Researcher: The target is an archaeal plasmid stabilization protein: MGYKVQLHTDVSKYLAKLAKDAPKDAERCRDALRELGRDPFTSRSGVDISPWQGEEFDYRIRVGRHRFGYRVDKDEKTVLVDAGRLK

The starting nanobody, numbered sequentially like the target, is: QVQLVESGGGSVQAGGSLRLSCAASGKTSSIKTMGWFRQAPGKEREGVAALIIILGYTYYADSVKGRFTVSLDNAKNTVYLQMNSLKPEDTALYYCAATTEDLLESLEPENYDYWGQGTQVTVSA

Modelled complex:
Amino acid sequence: MGYKVQLHTDVSKYLAKLAKDAPKDAERCRDALRELGRDPFTSRSGVDISPWQGEEFDYRIRVGRHRFGYRVDKDEKTVLVDAGRLK
Amino acid sequence: QVQLVESGGGSVQAGGSLRLSCAASGKTSSIKTMGWFRQAPGKEREGVAALIIILGYTYYADSVKGRFTVSLDNAKNTVYLQMNSLKPEDTALYYCAATTEDLLESLEPENYDYWGQGTQVTVSA
Repeated sequence: MGYKVQLHTDVSKYLAKLAKDAPKDAERCRDALRELGRDPFTSRSGVDISPWQGEEFDYRIRVGRHRFGYRVDKDEKTVLVDAGRLK
Repeated sequence: QVQLVESGGGSVQAGGSLRLSCAASGKTSSIKTMGWFRQAPGKEREGVAALIIILGYTYYADSVKGRFTVSLDNAKNTVYLQMNSLKPEDTALYYCAATTEDLLESLEPENYDYWGQGTQVTVSA
């Protein structure tokens, strides 16, 4: 198994609101975040990962207009998704 | 503190169906993810399916996809596992589990805090 994907409450609320307002976008975001559990480091088809320039995250993943910042704890094999927003 | 009680297990012939129930009580508002696990004799406990409550999102082990469906009845604080097209290899003790974290795609037993006693499912050839 790969990495556990744990969502901050703010991200869960963001996705829950998106599921009501734009369900196809919510589905795409969930699918992309699920892919981080398989490999949180490598960009690939449908998984657009970049290093984060600041200190608050390790990476960001882009899903259409949506951005999610996350950290990777290799020792605990955990992806911590801490923030989501539109850009 | 959370208590989980499973029910609905039993014996059925291959190709049959069963519906398991998991009634949650106690501090149920703290529960964010619920899952189903199973353990066959001589094997390790394995994840079957889970549901993230706030999202209504469900995910499944590959071995049960298309045959099993997890669902939630908020009014009864009850999670169900509908098991269709049952096979002898589905024979196991089935456990309900819960945690206070939003876990996307985790079917690892060590990530769950609360456990039921288990309900036996036996599928005859």

Modeller: All structures and effects on binding here are computational predictions, not measurements.

Researcher: The first round makes L104Y and S106G in the binder's CDR3. L104 forms a backbone hydrogen bond with target V5 and rests against V5 and L33, while S106 has no lasting contact. What happens?

Modeller: The pair is strongly disfavored by the calculation, so the starting design remains the incumbent. The variant cannot be placed reliably on the target. Tyrosine may be too bulky for leucine's site, or glycine may loosen the loop.

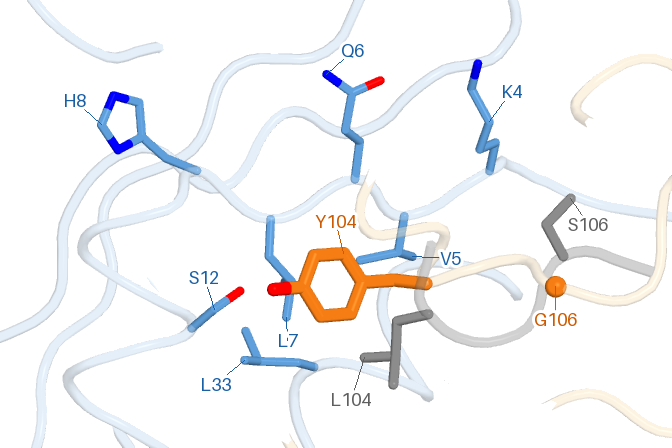
L104Y and S106G are overlaid on the earlier pose near target V5 and L33, with old side chains gray, new ones orange and target residues blue. Dashes in these pictures mark polar contacts in a single prediction; a bond that most other predictions lack is treated as absent in the text.

Researcher: Next come Y57Q in CDR2 and E101Q and D102E in CDR3. Y57 lies against target R30 and hydrogen-bonds to R34. E101 touches target Q6, and D102 bonds to target S12 and, backbone to backbone, L7.

Modeller: This design is predicted to bind better and becomes the incumbent. Q57 touches and hydrogen-bonds to target R30, and Q101 bonds to target K4 and Q6. E102 keeps the old bonds, adds one to target T9 and leans on L7 and T9, though binder L103 loses target K4. The added hydrogen bonds may explain the gain, but no single substitution can be credited.

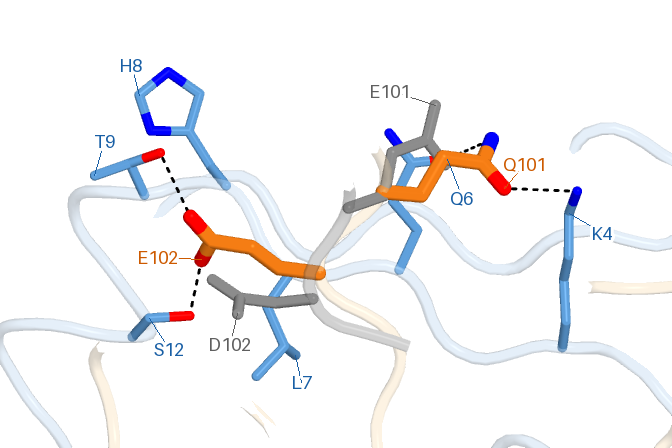
D102E and E101Q are shown with target K4, Q6, L7, T9 and S12.

Researcher: What about K32R in CDR1 with Q57F? K32 currently has no stable contact, and Q57 has its packing and hydrogen bond with target R30.

Modeller: The calculation favors the pair, and both carry forward. R32 only grazes target T9. F57 lies against target R30, which also gains a hydrogen bond from the backbone of binder T58 and a salt bridge with binder E105. A ring may suit arginine's flat end, although either substitution could be responsible.

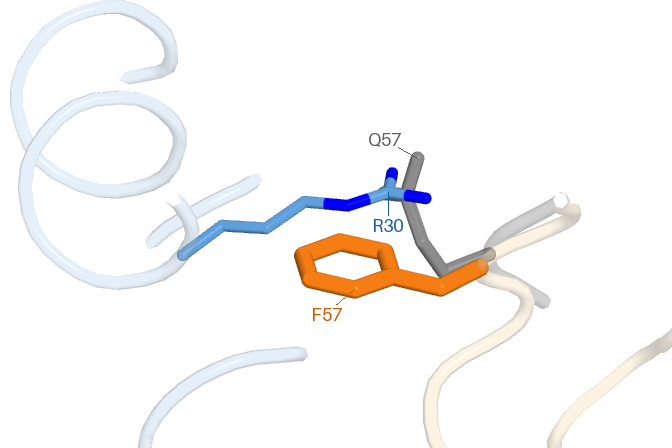
Q57F is shown beside target R30.

Researcher: Then L55Y and E102K. L55, in CDR2, covers L15 and A16 on a target helix, while E102 bonds to target L7, T9 and S12.

Modeller: Predicted binding is far worse, and the incumbent stays. No dependable pose emerges. Lysine's side chain cannot accept hydrogen bonds from threonine and serine hydroxyls, and tyrosine may crowd the helix, so either could be at fault.

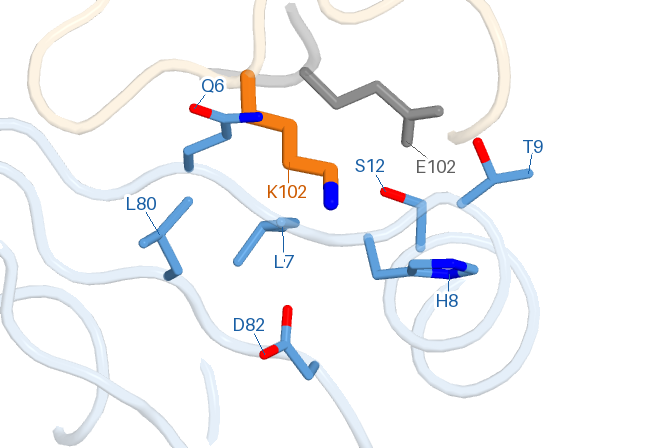
E102K is overlaid on the earlier pose near target L7, T9 and S12.

Researcher: How do G56N and E105R fare? G56, in CDR2, has no consistent contact. E105, in CDR3, forms salt bridges with target R30 and R34 and lies along R34.

Modeller: They are heavily disfavored by the calculation and are dropped. The binder's placement becomes uncertain. A positive charge facing two arginines plausibly repels them, though losing glycine's backbone freedom could also matter.

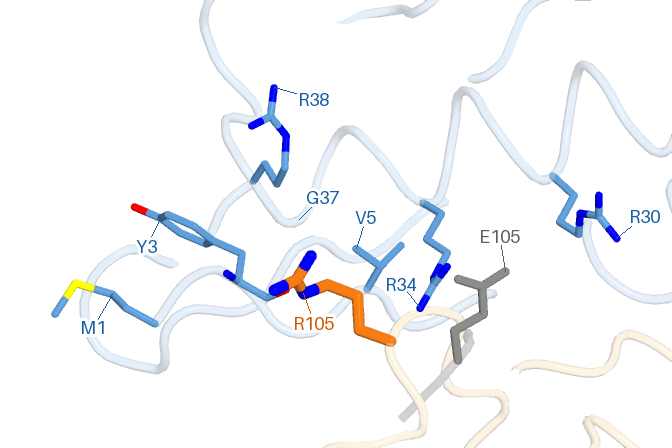
E105R is shown with target R30, R34 and R38.

Researcher: This round combines L55I, E102I and L103F. L55 touches target L15 and A16, E102 engages target L7, T9 and S12, and L103 rests on target Q6.

Modeller: The combination is predicted to bind worse and is set aside. I102 keeps the backbone bond to target L7 but loses those to T9 and S12. I55 shifts to target S12 and L15, and F103 covers target K4 and Q6, while binder Q101 loses its K4 bond and Q6 packing. Trading hydrogen bonds for nonpolar contact probably suits this polar patch poorly.

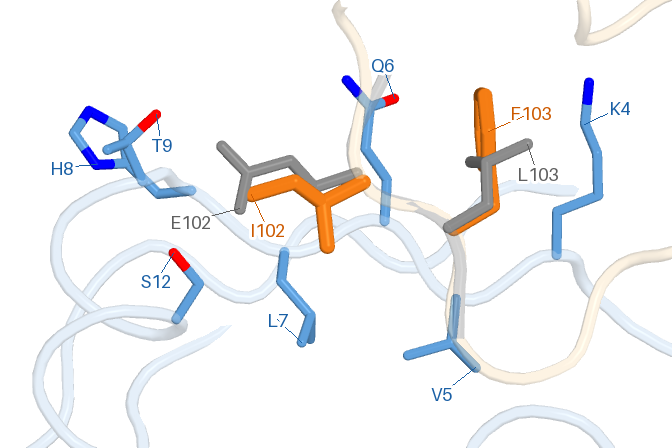
E102I and L103F are shown with target K4, Q6, L7, T9 and S12.

Researcher: What does F57H do alone? The phenylalanine sits against target R30.

Modeller: It is favored by the calculation, giving a new incumbent. H57 keeps the packing and adds a hydrogen bond to target R30, although binder T58 and E105 lose their links to that arginine. The gain belongs to this substitution, probably because histidine offers R30 both a flat ring, like phenylalanine, and a hydrogen bond, like glutamine.

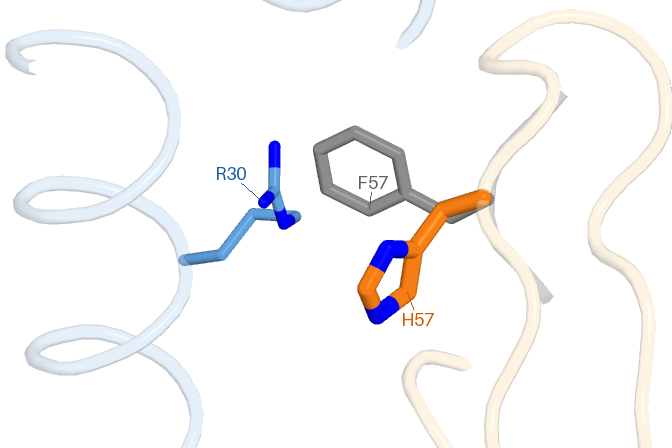
F57H is shown beside target R30.

Researcher: Now E105R by itself. In this incumbent, E105 lies along target R34 and forms a salt bridge with it.

Modeller: The variant is predicted to bind far worse, so glutamate stays. There is no trustworthy pose, but the substitution is evidently damaging without G56N. The likely cause is that attraction to target R34 turns into repulsion.

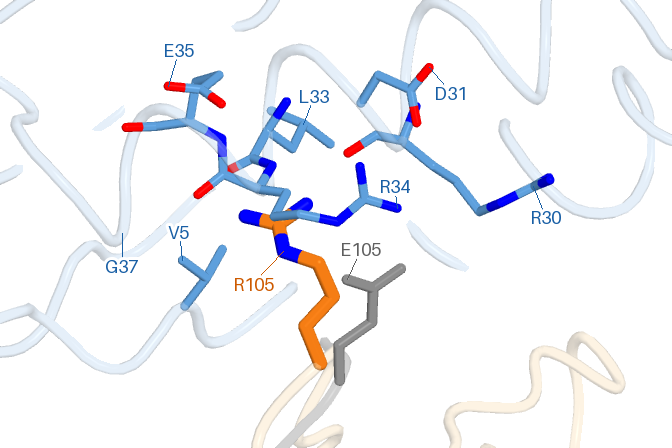
E105R is overlaid on the earlier pose near target R30 and R34.

Researcher: Next are I54L, L55M and E105M. I54, in CDR2, touches target S12 and K13, L55 covers target L15 and A16, and E105 pairs with target R34.

Modeller: The calculation strongly disfavors them, and none is kept. L54 moves to target T9, and M55 meets target S12, L15 and R30. M105 touches target V5 and R34 without a salt bridge, and binder E102 loses its bond to target T9. Binder Y59 and L104 gain contacts, but these apparently cannot repay the lost polar interactions or the altered CDR2 fit.

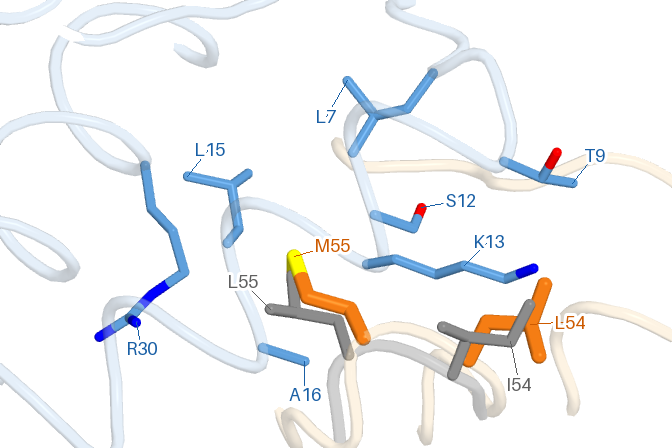
L55M and I54L are shown with target T9, S12, K13, L15, A16 and R30.

Researcher: And H57S, E102I and L104Y? H57 holds target R30, E102 bonds to target L7, T9 and S12, and L104 fits against target V5 and L33.

Modeller: Binding is predicted to be much worse, leaving the incumbent in place. No convincing complex forms. E102I and L104Y have each appeared in a disfavored design, and serine removes the ring beside target R30, so all three are suspects.

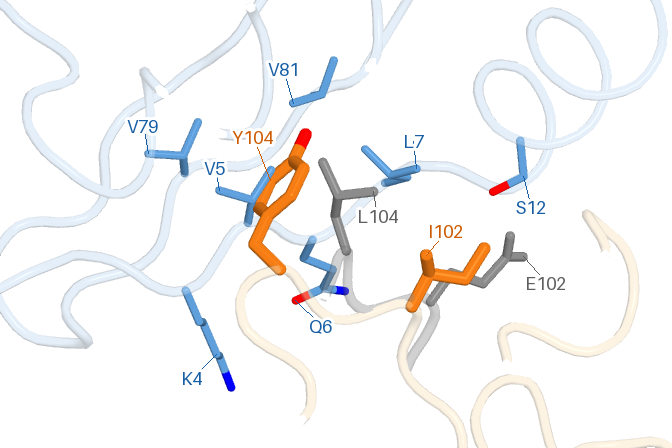
L104Y and E102I are overlaid on the earlier pose near target V5, L7 and S12.

Researcher: What about just L104V? The leucine has its backbone bond to target V5 and its packing against V5 and L33.

Modeller: Valine is sharply disfavored by the calculation, and leucine is retained. The pose is too uncertain to read contacts from. Being hydrophobic seems insufficient here: valine is shorter and branches nearer the backbone, so it may fail to fill the space between the target's strand and helix.

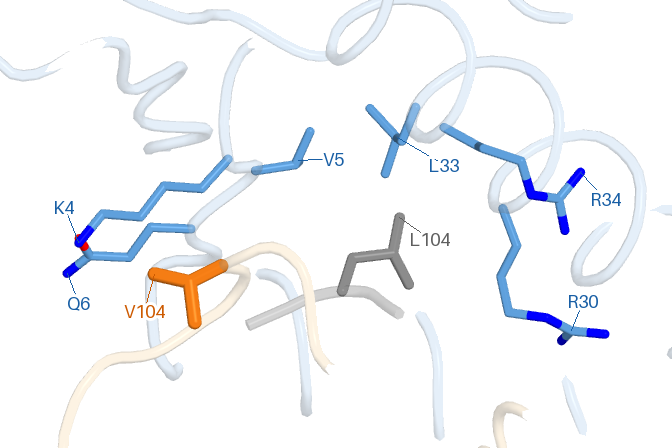
L104V is overlaid on the earlier pose near target V5, L33 and R34.

Researcher: Then I54M, where isoleucine leans on target S12 and K13.

Modeller: It is predicted to bind worse and is not adopted. M54 touches the same two residues, while binder E102 loses its packing against target T9. The contacts explain little, though the stiffer isoleucine may hold its place better.

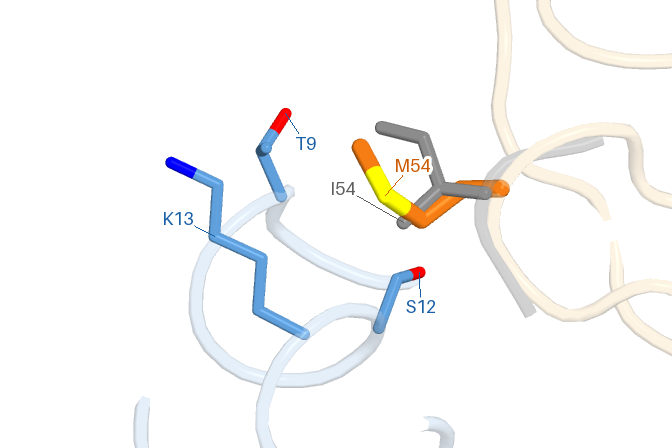
I54M is shown with target T9, S12 and K13.

Researcher: How about I54L with L103Q? I54 contacts target S12 and K13, and L103 contacts target Q6.

Modeller: The calculation disfavors this pair by a wide margin, so the incumbent stands. No reliable arrangement is found. Leucine's different branching may fit the helix poorly, or glutamine may pack less well along the strand.

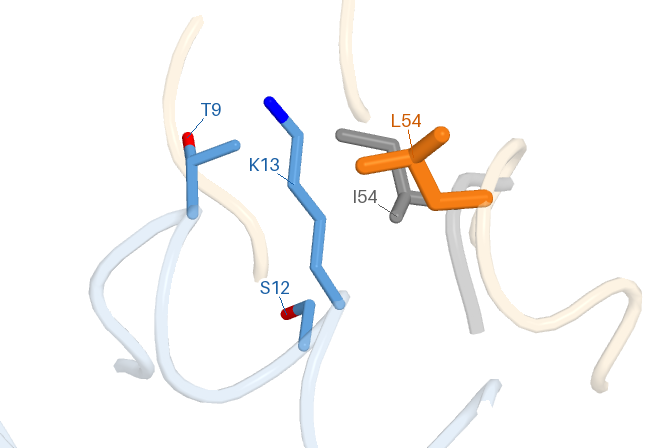
I54L is shown with target T9, S12 and K13.

Researcher: This round makes Q101F, E102Y and L103I. Q101 bonds to target K4, both it and L103 touch target Q6, and E102 bonds to target L7, T9 and S12.

Modeller: The trio is predicted to bind far worse and is discarded. Its position on the target is unresolved. Two large rings in place of neighboring polar side chains may disrupt hydrogen bonds and crowd the backbone pairing, but the effects are not separated.

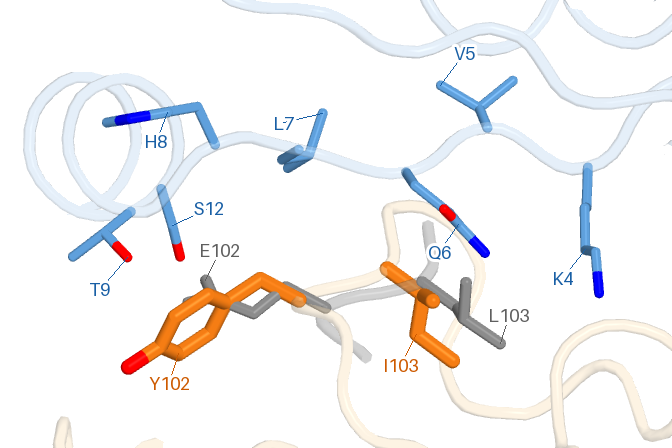
E102Y and L103I are shown with target Q6, L7, T9 and S12.

Researcher: Next, I52M, I54Y and E102L. I52, in CDR2, only brushes target L7 and S12. I54 rests on target S12 and K13, and E102 bonds to target L7, T9 and S12.

Modeller: These are strongly disfavored by the calculation, and nothing carries forward. Without a credible pose, I can only infer that leucine gives up the side-chain hydrogen bonds and that tyrosine may be too large against the helix.

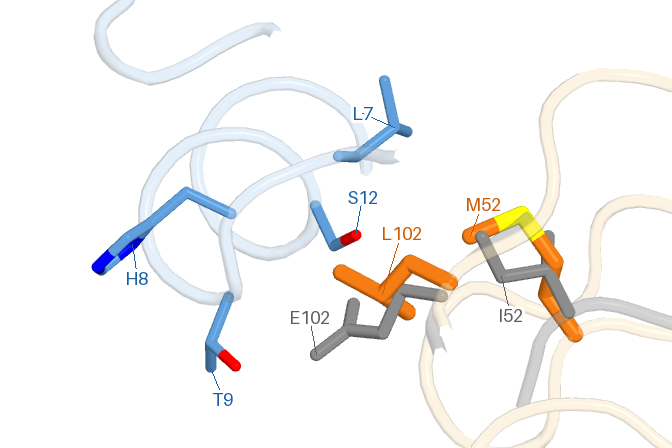
E102L and I52M are overlaid on the earlier pose near target L7, T9 and S12.

Researcher: And I52L with E102D? Again, I52 lightly contacts target L7 and S12, and E102 bonds to target L7, T9 and S12.

Modeller: This pair is predicted to bind better and joins the incumbent. L52 remains at the edge of contact. D102 keeps its bonds to all three residues, though it no longer packs against target T9. Binder L55 gains target R30, and binder L103 regains target K4. The shorter acid may let the loops settle closer, but L52 could equally contribute. The result also cautions against crediting D102E for the earlier gain.

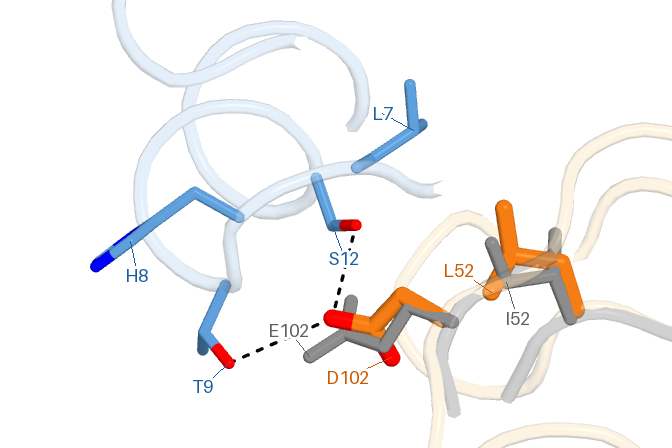
E102D and I52L are shown with target L7, T9 and S12.

Researcher: Which design is best overall?

Modeller: This incumbent, which carries K32R, I52L, Y57H and E101Q, with position 102 back at aspartate. It is predicted to bind far better than the start, with a confidently modelled interface: QVQLVESGGGSVQAGGSLRLSCAASGKTSSIRTMGWFRQAPGKEREGVAALLIILGHTYYADSVKGRFTVSLDNAKNTVYLQMNSLKPEDTALYYCAATTQDLLESLEPENYDYWGQGTQVTVSA

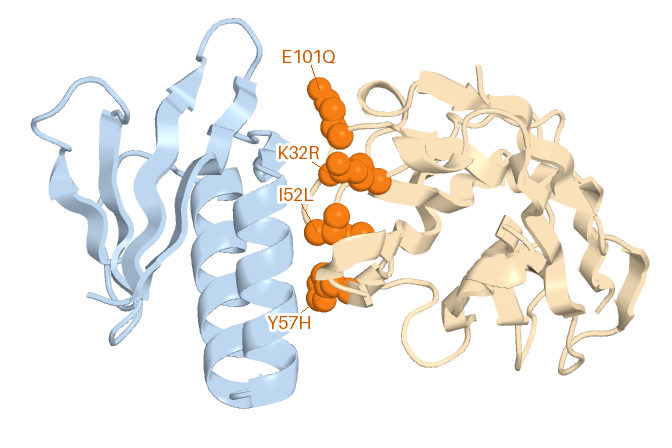
The final complex has the target pale blue, the binder pale orange and side chains that differ from the start as orange spheres.

Researcher: What does this target want from a binder?

Modeller: The predictions favor a CDR3 that pairs its backbone with the target's strand, position 102 with L7 and 104 with V5. They favor an acid at 102 for target T9 and S12, leucine at 104 against target V5 and L33, and glutamate at 105 opposite target R34. In CDR2, they prefer histidine at 57 for target R30, with I54 and L55 along the target helix from S12 to A16.

Supporting contacts run from binder R32 to target T9, from binder Q101 and L103 to target K4 and Q6, and from binder N111 to target K4, though none of these positions is tested alone.

Single substitutions argue against arginine at 105, valine at 104 and, less strongly, methionine at 54. Nonpolar, aromatic or positive residues at 102, and tyrosine at 54, 55 or 104, also look worth avoiding, but those are disfavored only in combination with other changes.